The target was a bacterial protein of the DsrE/DsrF-like family. Its binding site combined helices, strands and loops, offering hydrophobic side chains, exposed backbone groups and several charges.

Target sequence: MPSMNPDDAPINDFAGTAVLLTRAGMGQAEPALQQKVLQVFLTMLLENGQLPRAICLYTEGVKLAAEDSPALDLLRGLAAEGVPVIVCKTCSDFYGLTDHLRVGVVGGMGDILAAMATAAKVITV

Starting minibinder, 63 residues: DESSEEEEFRRLFEIAERILRELVERGLISERGAERMLKNFAEDPDYLRLGASILARMLERQQ

Predicted complex (target, then binder):
Amino acid sequence: MPSMNPDDAPINDFAGTAVLLTRAGMGQAEPALQQKVLQVFLTMLLENGQLPRAICLYTEGVKLAAEDSPALDLLRGLAAEGVPVIVCKTCSDFYGLTDHLRVGVVGGMGDILAAMATAAKVITV
Amino acid sequence: DESSEEEEFRRLFEIAERILRELVERGLISERGAERMLKNFAEDPDYLRLGASILARMLERQQ
Repeated sequence: MPSMNPDDAPINDFAGTAVLLTRAGMGQAEPALQQKVLQVFLTMLLENGQLPRAICLYTEGVKLAAEDSPALDLLRGLAAEGVPVIVCKTCSDFYGLTDHLRVGVVGGMGDILAAMATAAKVITV
Repeated sequence: DESSEEEEFRRLFEIAERILRELVERGLISERGAERMLKNFAEDPDYLRLGASILARMLERQQ
């Protein structure tokens, strides 16, 4: 094996994965548990350098990018590391949240389809 | 054709690189994040097309 180079980044095994967030939490449970599990998930992605190809927020998931979201700082951290965070315009308009989004980019379904179609793996959590 | 695709790739890559430098200066993407995105763009033309569009919209929001 070649010697470890101290400048080598950890292997990013999420680089080909598009992550779809379709709820204001993760999984199906009481809202408090959903939010708790989502916070752990996003924290570990960021801490482990498991940086997704893109994060797509649609339906209720757009709420995660809005002001006062408990996931806001974590999504901002991922965006700062170069993870595109794509927020569905139709969905944010539906909830009246478009002017209250505080992370990510408002995109169309075409942007979300492109993320899905070109990823090696697509997961909904 | 391959030579047409290579020209389009280079043009998009230069645009993305320029936008990324501005986003780093504005604190919207870290230097490490920009480096990661450029590496991914170099390896994946579909990702470059998606990413350049997203980056341009990030910059527009901060005008």

The binder's third helix lay across the target's P84, I86, V105 and A115, while its second helix and a nearby loop met the target's A80, E81 and G82. All structures and changes in binding described here came from computation, not measurement.

## Variant 1: S30→T and L50→F

Together, S30→T and L50→F improved predicted binding. In the binder's loop, T30 kept serine's hydrogen bonds to the backbone of the target's A80 and also nestled against that residue. In the third helix, L50 had rested on the target's A115, whereas the larger F50 reached A54, P84 and I86 as well. The binder's R61 also gained a hydrogen bond to the backbone of the target's L101. Fuller hydrophobic contact probably helped, though neither change could be credited alone. Both were carried forward.

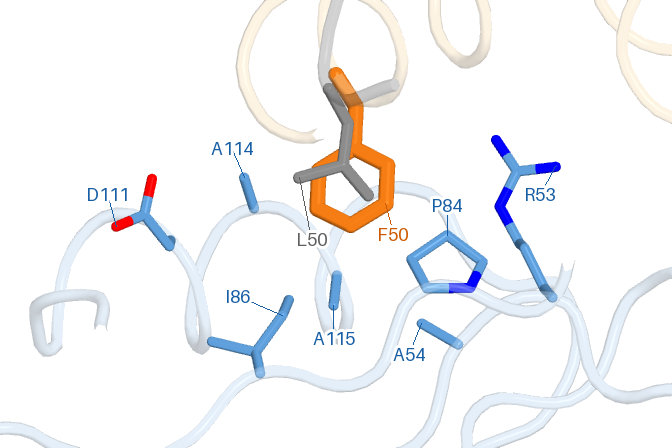
L50→F near the target's A54, P84, I86 and A115, with the old side chain gray, the new one orange and target residues blue. Only one of the repeated predictions is pictured each time, with dashes for its possible hydrogen bonds; only those that persist from model to model count as bonds in the text.

## Variant 2: Y47→F

Set against the best design so far, the Y47→F variant was predicted to be the inferior binder. Y47, in the third helix, had lain against the target's R53 and hydrogen-bonded to its backbone. Phenylalanine kept the packing but lost the bond, suggesting that tyrosine's hydroxyl mattered. The binder's F50 also lost contact with the target's P84, although its R36 gained a hydrogen bond to the backbone of the target's P52. Tyrosine stayed.

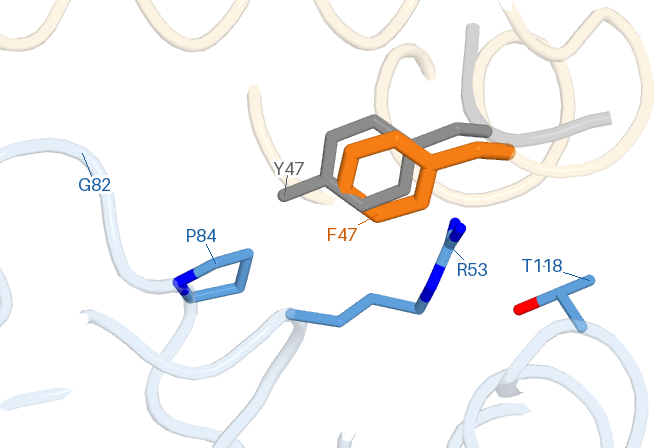
Y47→F with the target's R53, G82, P84 and T118.

## Variant 3: Y47→T

Following Y47→T, the binder was expected to hold the target more weakly. Threonine still touched the target's R53 and hydrogen-bonded to it, but tyrosine's bond to the backbone was gone. A hydroxyl on a short side chain apparently could not replace one held at the end of a ring, and Y47 remained.

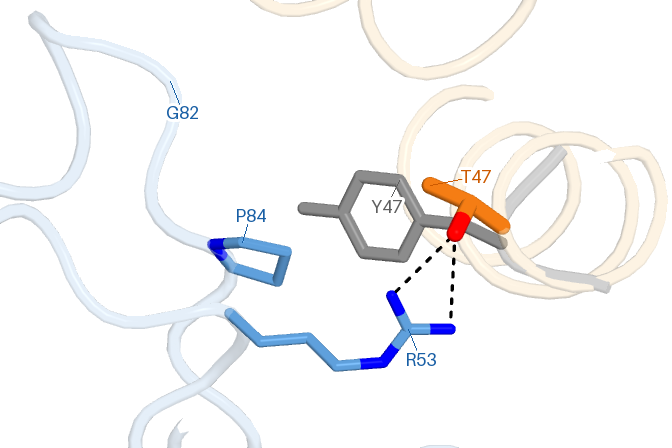
Y47→T beside the target's R53, G82 and P84.

## Variant 4: G33→H and I54→F

With G33→H and I54→F, predicted binding deteriorated sharply. G33, in the second helix, had only grazed the target's A80, E81 and G82, while I54, in the third, had sat against the target's I86 and V105. The variant could not be placed reliably on the target, so its contacts were unknown. Both changes added bulk and either might have crowded the interface. Neither was kept.

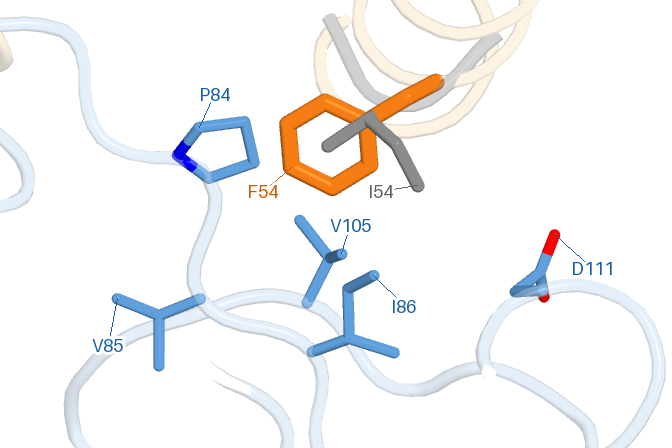
I54→F, with the variant laid onto the earlier design's pose, near the target's P84, V85, I86, V105 and D111.

## Variant 5: I54→V

I54→V came out as preserving predicted affinity. Valine, one carbon smaller, maintained the contacts with the target's I86 and V105 and also touched P84. Either branched hydrophobic side chain seemed to suit this nonpolar patch. With no clear gain, I54 stayed.

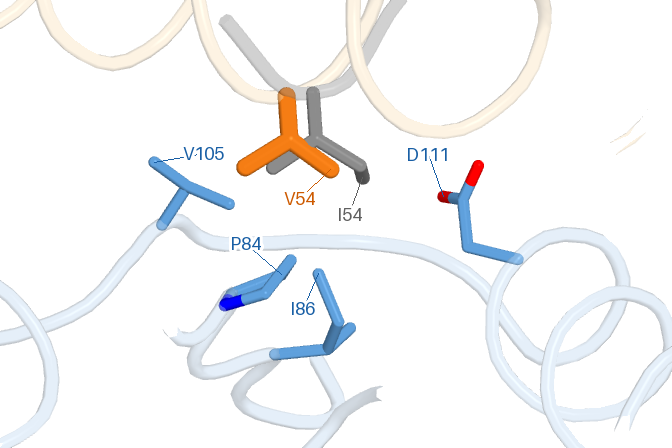
I54→V among the target's P84, I86, V105 and D111.

## Variant 6: R36→N

R36→N left modelled binding essentially unaffected. From the second helix, R36 had leaned on the target's L51 and made both a salt bridge and a backbone hydrogen bond with the target's E81. Asparagine retained only the hydrogen bond, so arginine's charge and length appeared to add little. The change was not adopted.

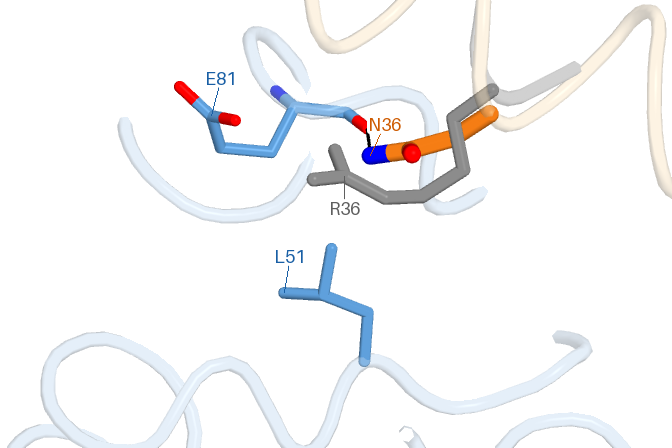
R36→N next to the target's L51 and E81.

## Variant 7: Y47→E

Compared with the best design so far, the Y47→E variant had poorer predicted binding. Glutamate formed a salt bridge with the target's R53 in place of tyrosine's packing and backbone hydrogen bond. Meanwhile, the binder's D44 lost its own bridge to that arginine, and its F50 lost contact with the target's P84. The new charge pair seemed merely to replace an existing one, at the cost of tyrosine's contacts. Y47 was retained.

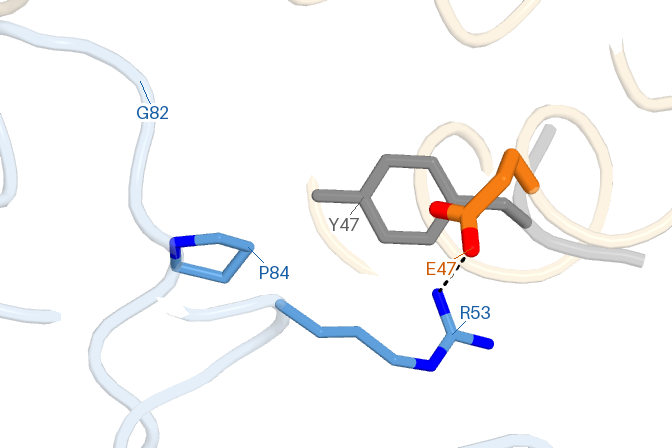
Y47→E with the target's R53, G82 and P84.

## Variant 8: R36→E

After R36→E, the binder was predicted to bind about as strongly as before. Glutamate gave up arginine's contacts with the target's L51 and E81 and only brushed the target's N12. Even the backbone hydrogen bond that asparagine had preserved therefore looked dispensable. A contact can appear in a structure yet contribute little, often because water is an equally good partner. R36 stayed.

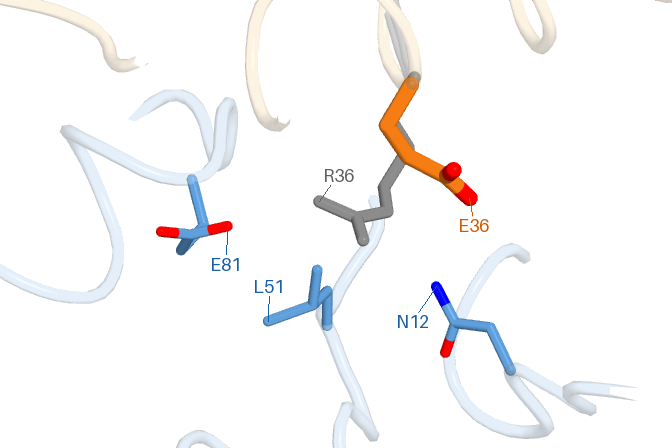
R36→E near the target's N12, L51 and E81.

## Variant 9: D46→N and Y47→R

For D46→N with Y47→R, computed binding fell steeply. Binder position 46, in the third helix, had only marginal contact with the target's R53 and T118 before and after. R47 lost tyrosine's interactions and put a positive charge close to the target's R53. Repulsion was a plausible cause, but removing the nearby negative charge of D46 could have contributed. Both changes were dropped.

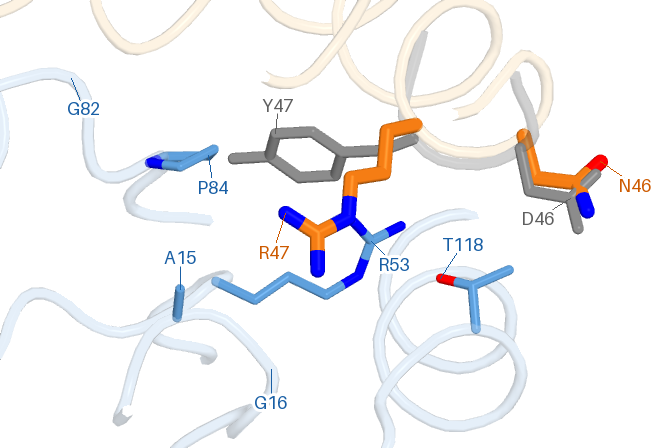
Y47→R and D46→N with the target's A15, G16, R53, G82, P84 and T118.

## Variant 10: M37→Q

M37→Q lowered predicted affinity. M37, in the second helix, had rested against the target's G82. Glutamine kept that contact and added a hydrogen bond to the glycine's backbone, while the binder's I29 gained contact with the target's A80. These gains did not explain the decline; perhaps stripping water from a polar amide cost more than the new bond repaid. Methionine was kept.

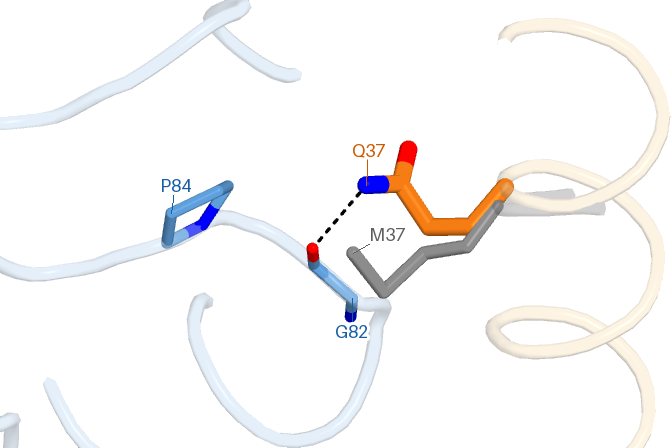
M37→Q beside the target's G82 and P84.

## Variant 11: I54→E

The result of I54→E was much poorer predicted binding. Isoleucine had covered the target's I86 and V105, but with glutamate no dependable arrangement of the complex emerged. Burying a charge on this hydrophobic patch, near the target's acidic D111, was probably costly, which fitted the earlier tolerance of nonpolar valine. I54 remained.

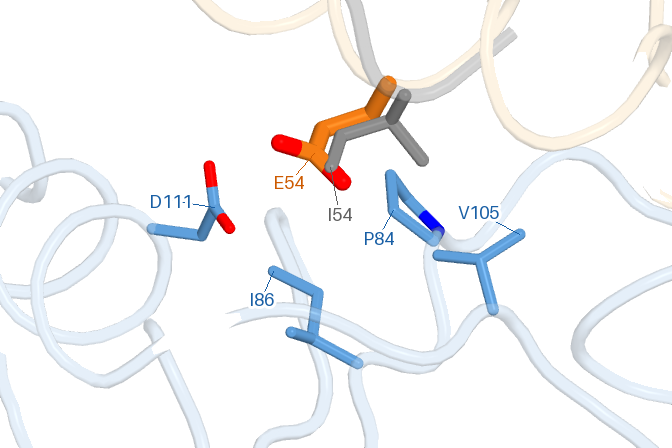
I54→E among the target's P84, I86, V105 and D111.

## Variant 12: Y47→I and R57→E

Relative to the best design so far, the variant with Y47→I and R57→E was computed to be far inferior. Y47 had engaged the target's R53, while R57, further along the third helix, had touched the target's V105 and formed a salt bridge with D111. The new complex was too uncertain to read contacts from. Isoleucine could not supply tyrosine's hydroxyl, and glutamate might have repelled the target's D111, but the effects could not be separated. Neither change was kept.

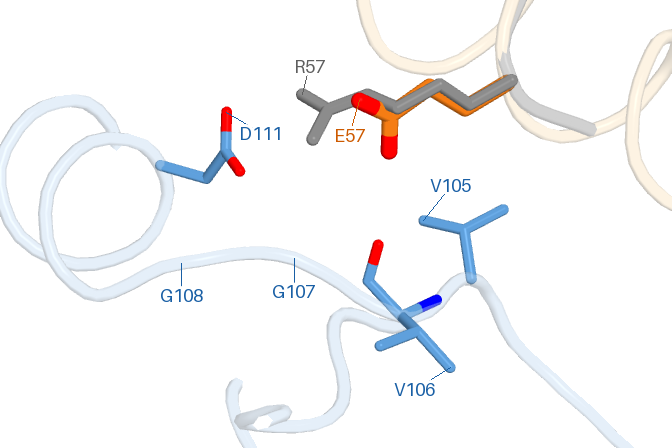
R57→E, with the variant laid onto the earlier design's pose, near the target's V105, V106, G107, G108 and D111.

## Variant 13: R61→Q

Following R61→Q, the binder was predicted to bind more strongly. R61, near the end of the third helix, had hydrogen-bonded to the backbone of the target's L101. Glutamine instead settled against the target's V105 and V106 and hydrogen-bonded to the V106 backbone. The shorter, neutral side chain seemed to suit this strand by combining packing with a polar contact. Q61 was carried forward.

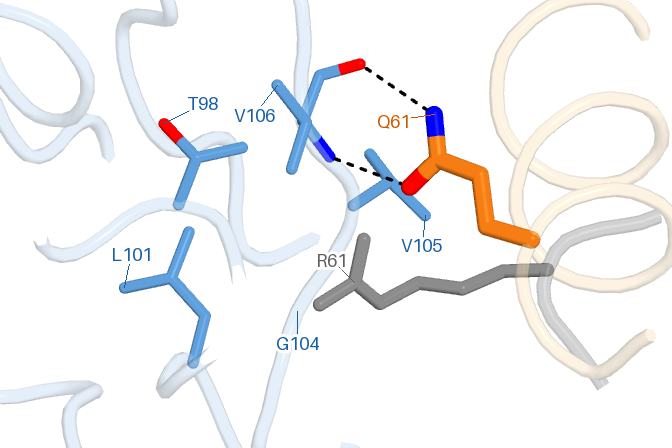
R61→Q with the target's T98, L101, G104, V105 and V106.

## Variant 14: R57→K

With R57→K, modelled binding improved over the best design so far, which now included Q61. In that design the binder's R57 had formed just the salt bridge with the target's D111, and lysine made the same pairing. The contacts thus offered no explanation, though lysine's smaller charged group may have fitted more easily. K57 was adopted.

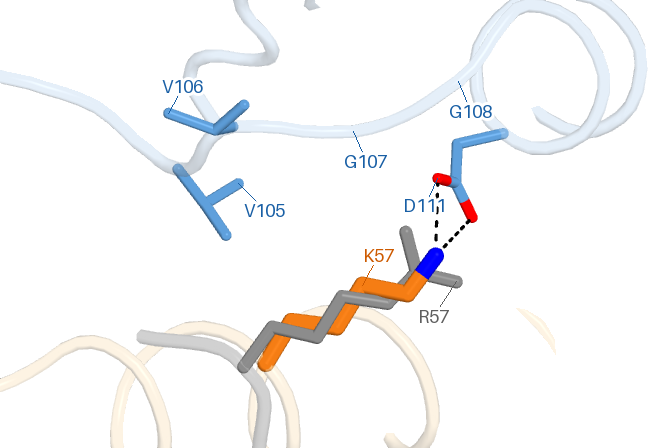
R57→K near the target's V105, V106, G107, G108 and D111.

## Variant 15: R32→K

R32→K proved neutral for predicted affinity. R32, in the second helix, had formed a salt bridge with the target's E81, whereas lysine made no lasting contact with the target. As at binder position 36, a single bridge to this glutamate appeared expendable, although the two arginines were never replaced together. R32 stayed.

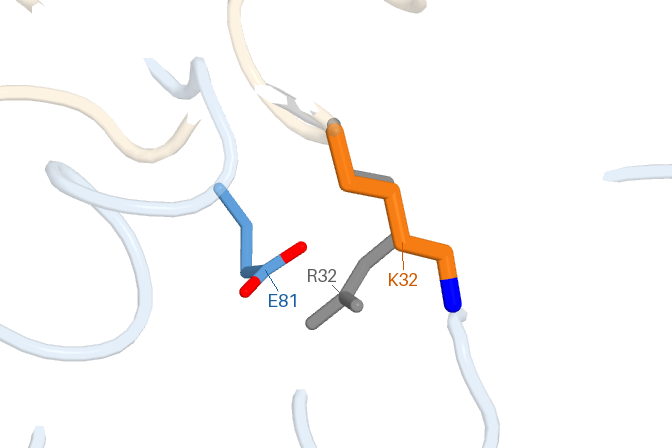
R32→K beside the target's E81.

## Variant 16: M58→W

M58→W led to better predicted binding. M58, in the third helix, had touched the target's V105. Tryptophan kept that contact and extended to the target's A79, so its broad ring probably buried more nonpolar surface. W58 was kept.

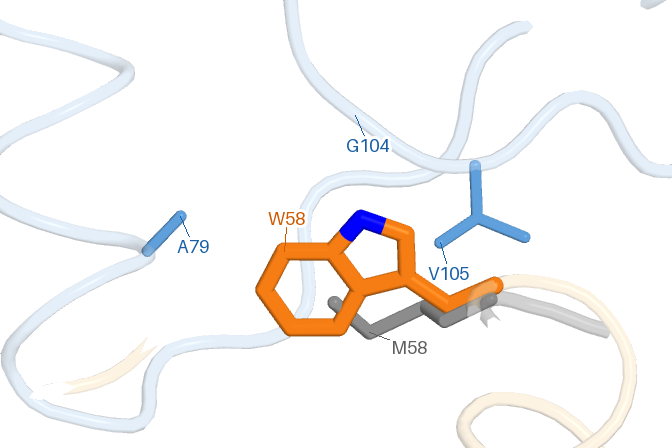
M58→W with the target's A79, G104 and V105.

## What the predictions favored

The best design overall carried S30→T, L50→F, R57→K, M58→W and R61→Q. It was predicted to bind far better than the starting design, with a confidently modelled interface.

Final sequence: DESSEEEEFRRLFEIAERILRELVERGLITERGAERMLKNFAEDPDYLRFGASILAKWLEQQQ

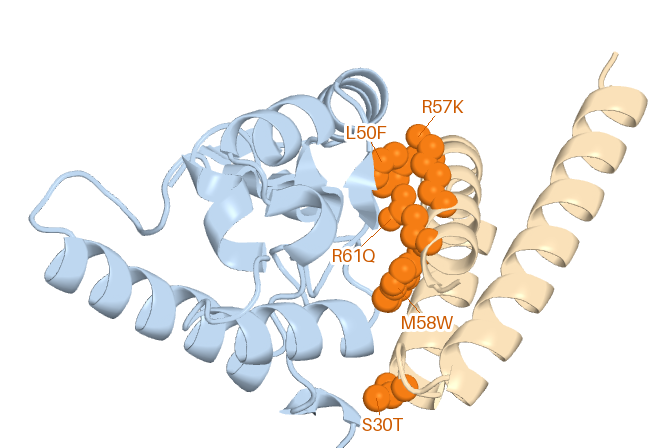
The whole final complex, with the target pale blue, the binder pale orange and side chains that differ from the start as orange spheres.

The predictions favored a hydrophobic face on the binder's third helix: isoleucine or valine at position 54 over the target's I86 and V105, and tryptophan at 58 reaching the target's A79. Phenylalanine at binder position 50 covered the target's A54, P84, I86, A114 and A115, though it was tested only alongside T30, which gripped the target's A80.

Around that face, they favored binder Y47 against the target's R53, K57 opposite the target's D111, Q61 at the backbone of the target's V106, and M37 over the target's G82. Binder positions 32 and 36, near the target's E81, each tolerated the replacements tried.

The changes to avoid, by these predictions, were replacing the binder's Y47, putting glutamate at 54, and putting glutamine at 37. Added bulk at 33 or 54, a positive charge facing the target's R53 and a negative charge facing its D111 were also suspect, although each appeared only in a paired change.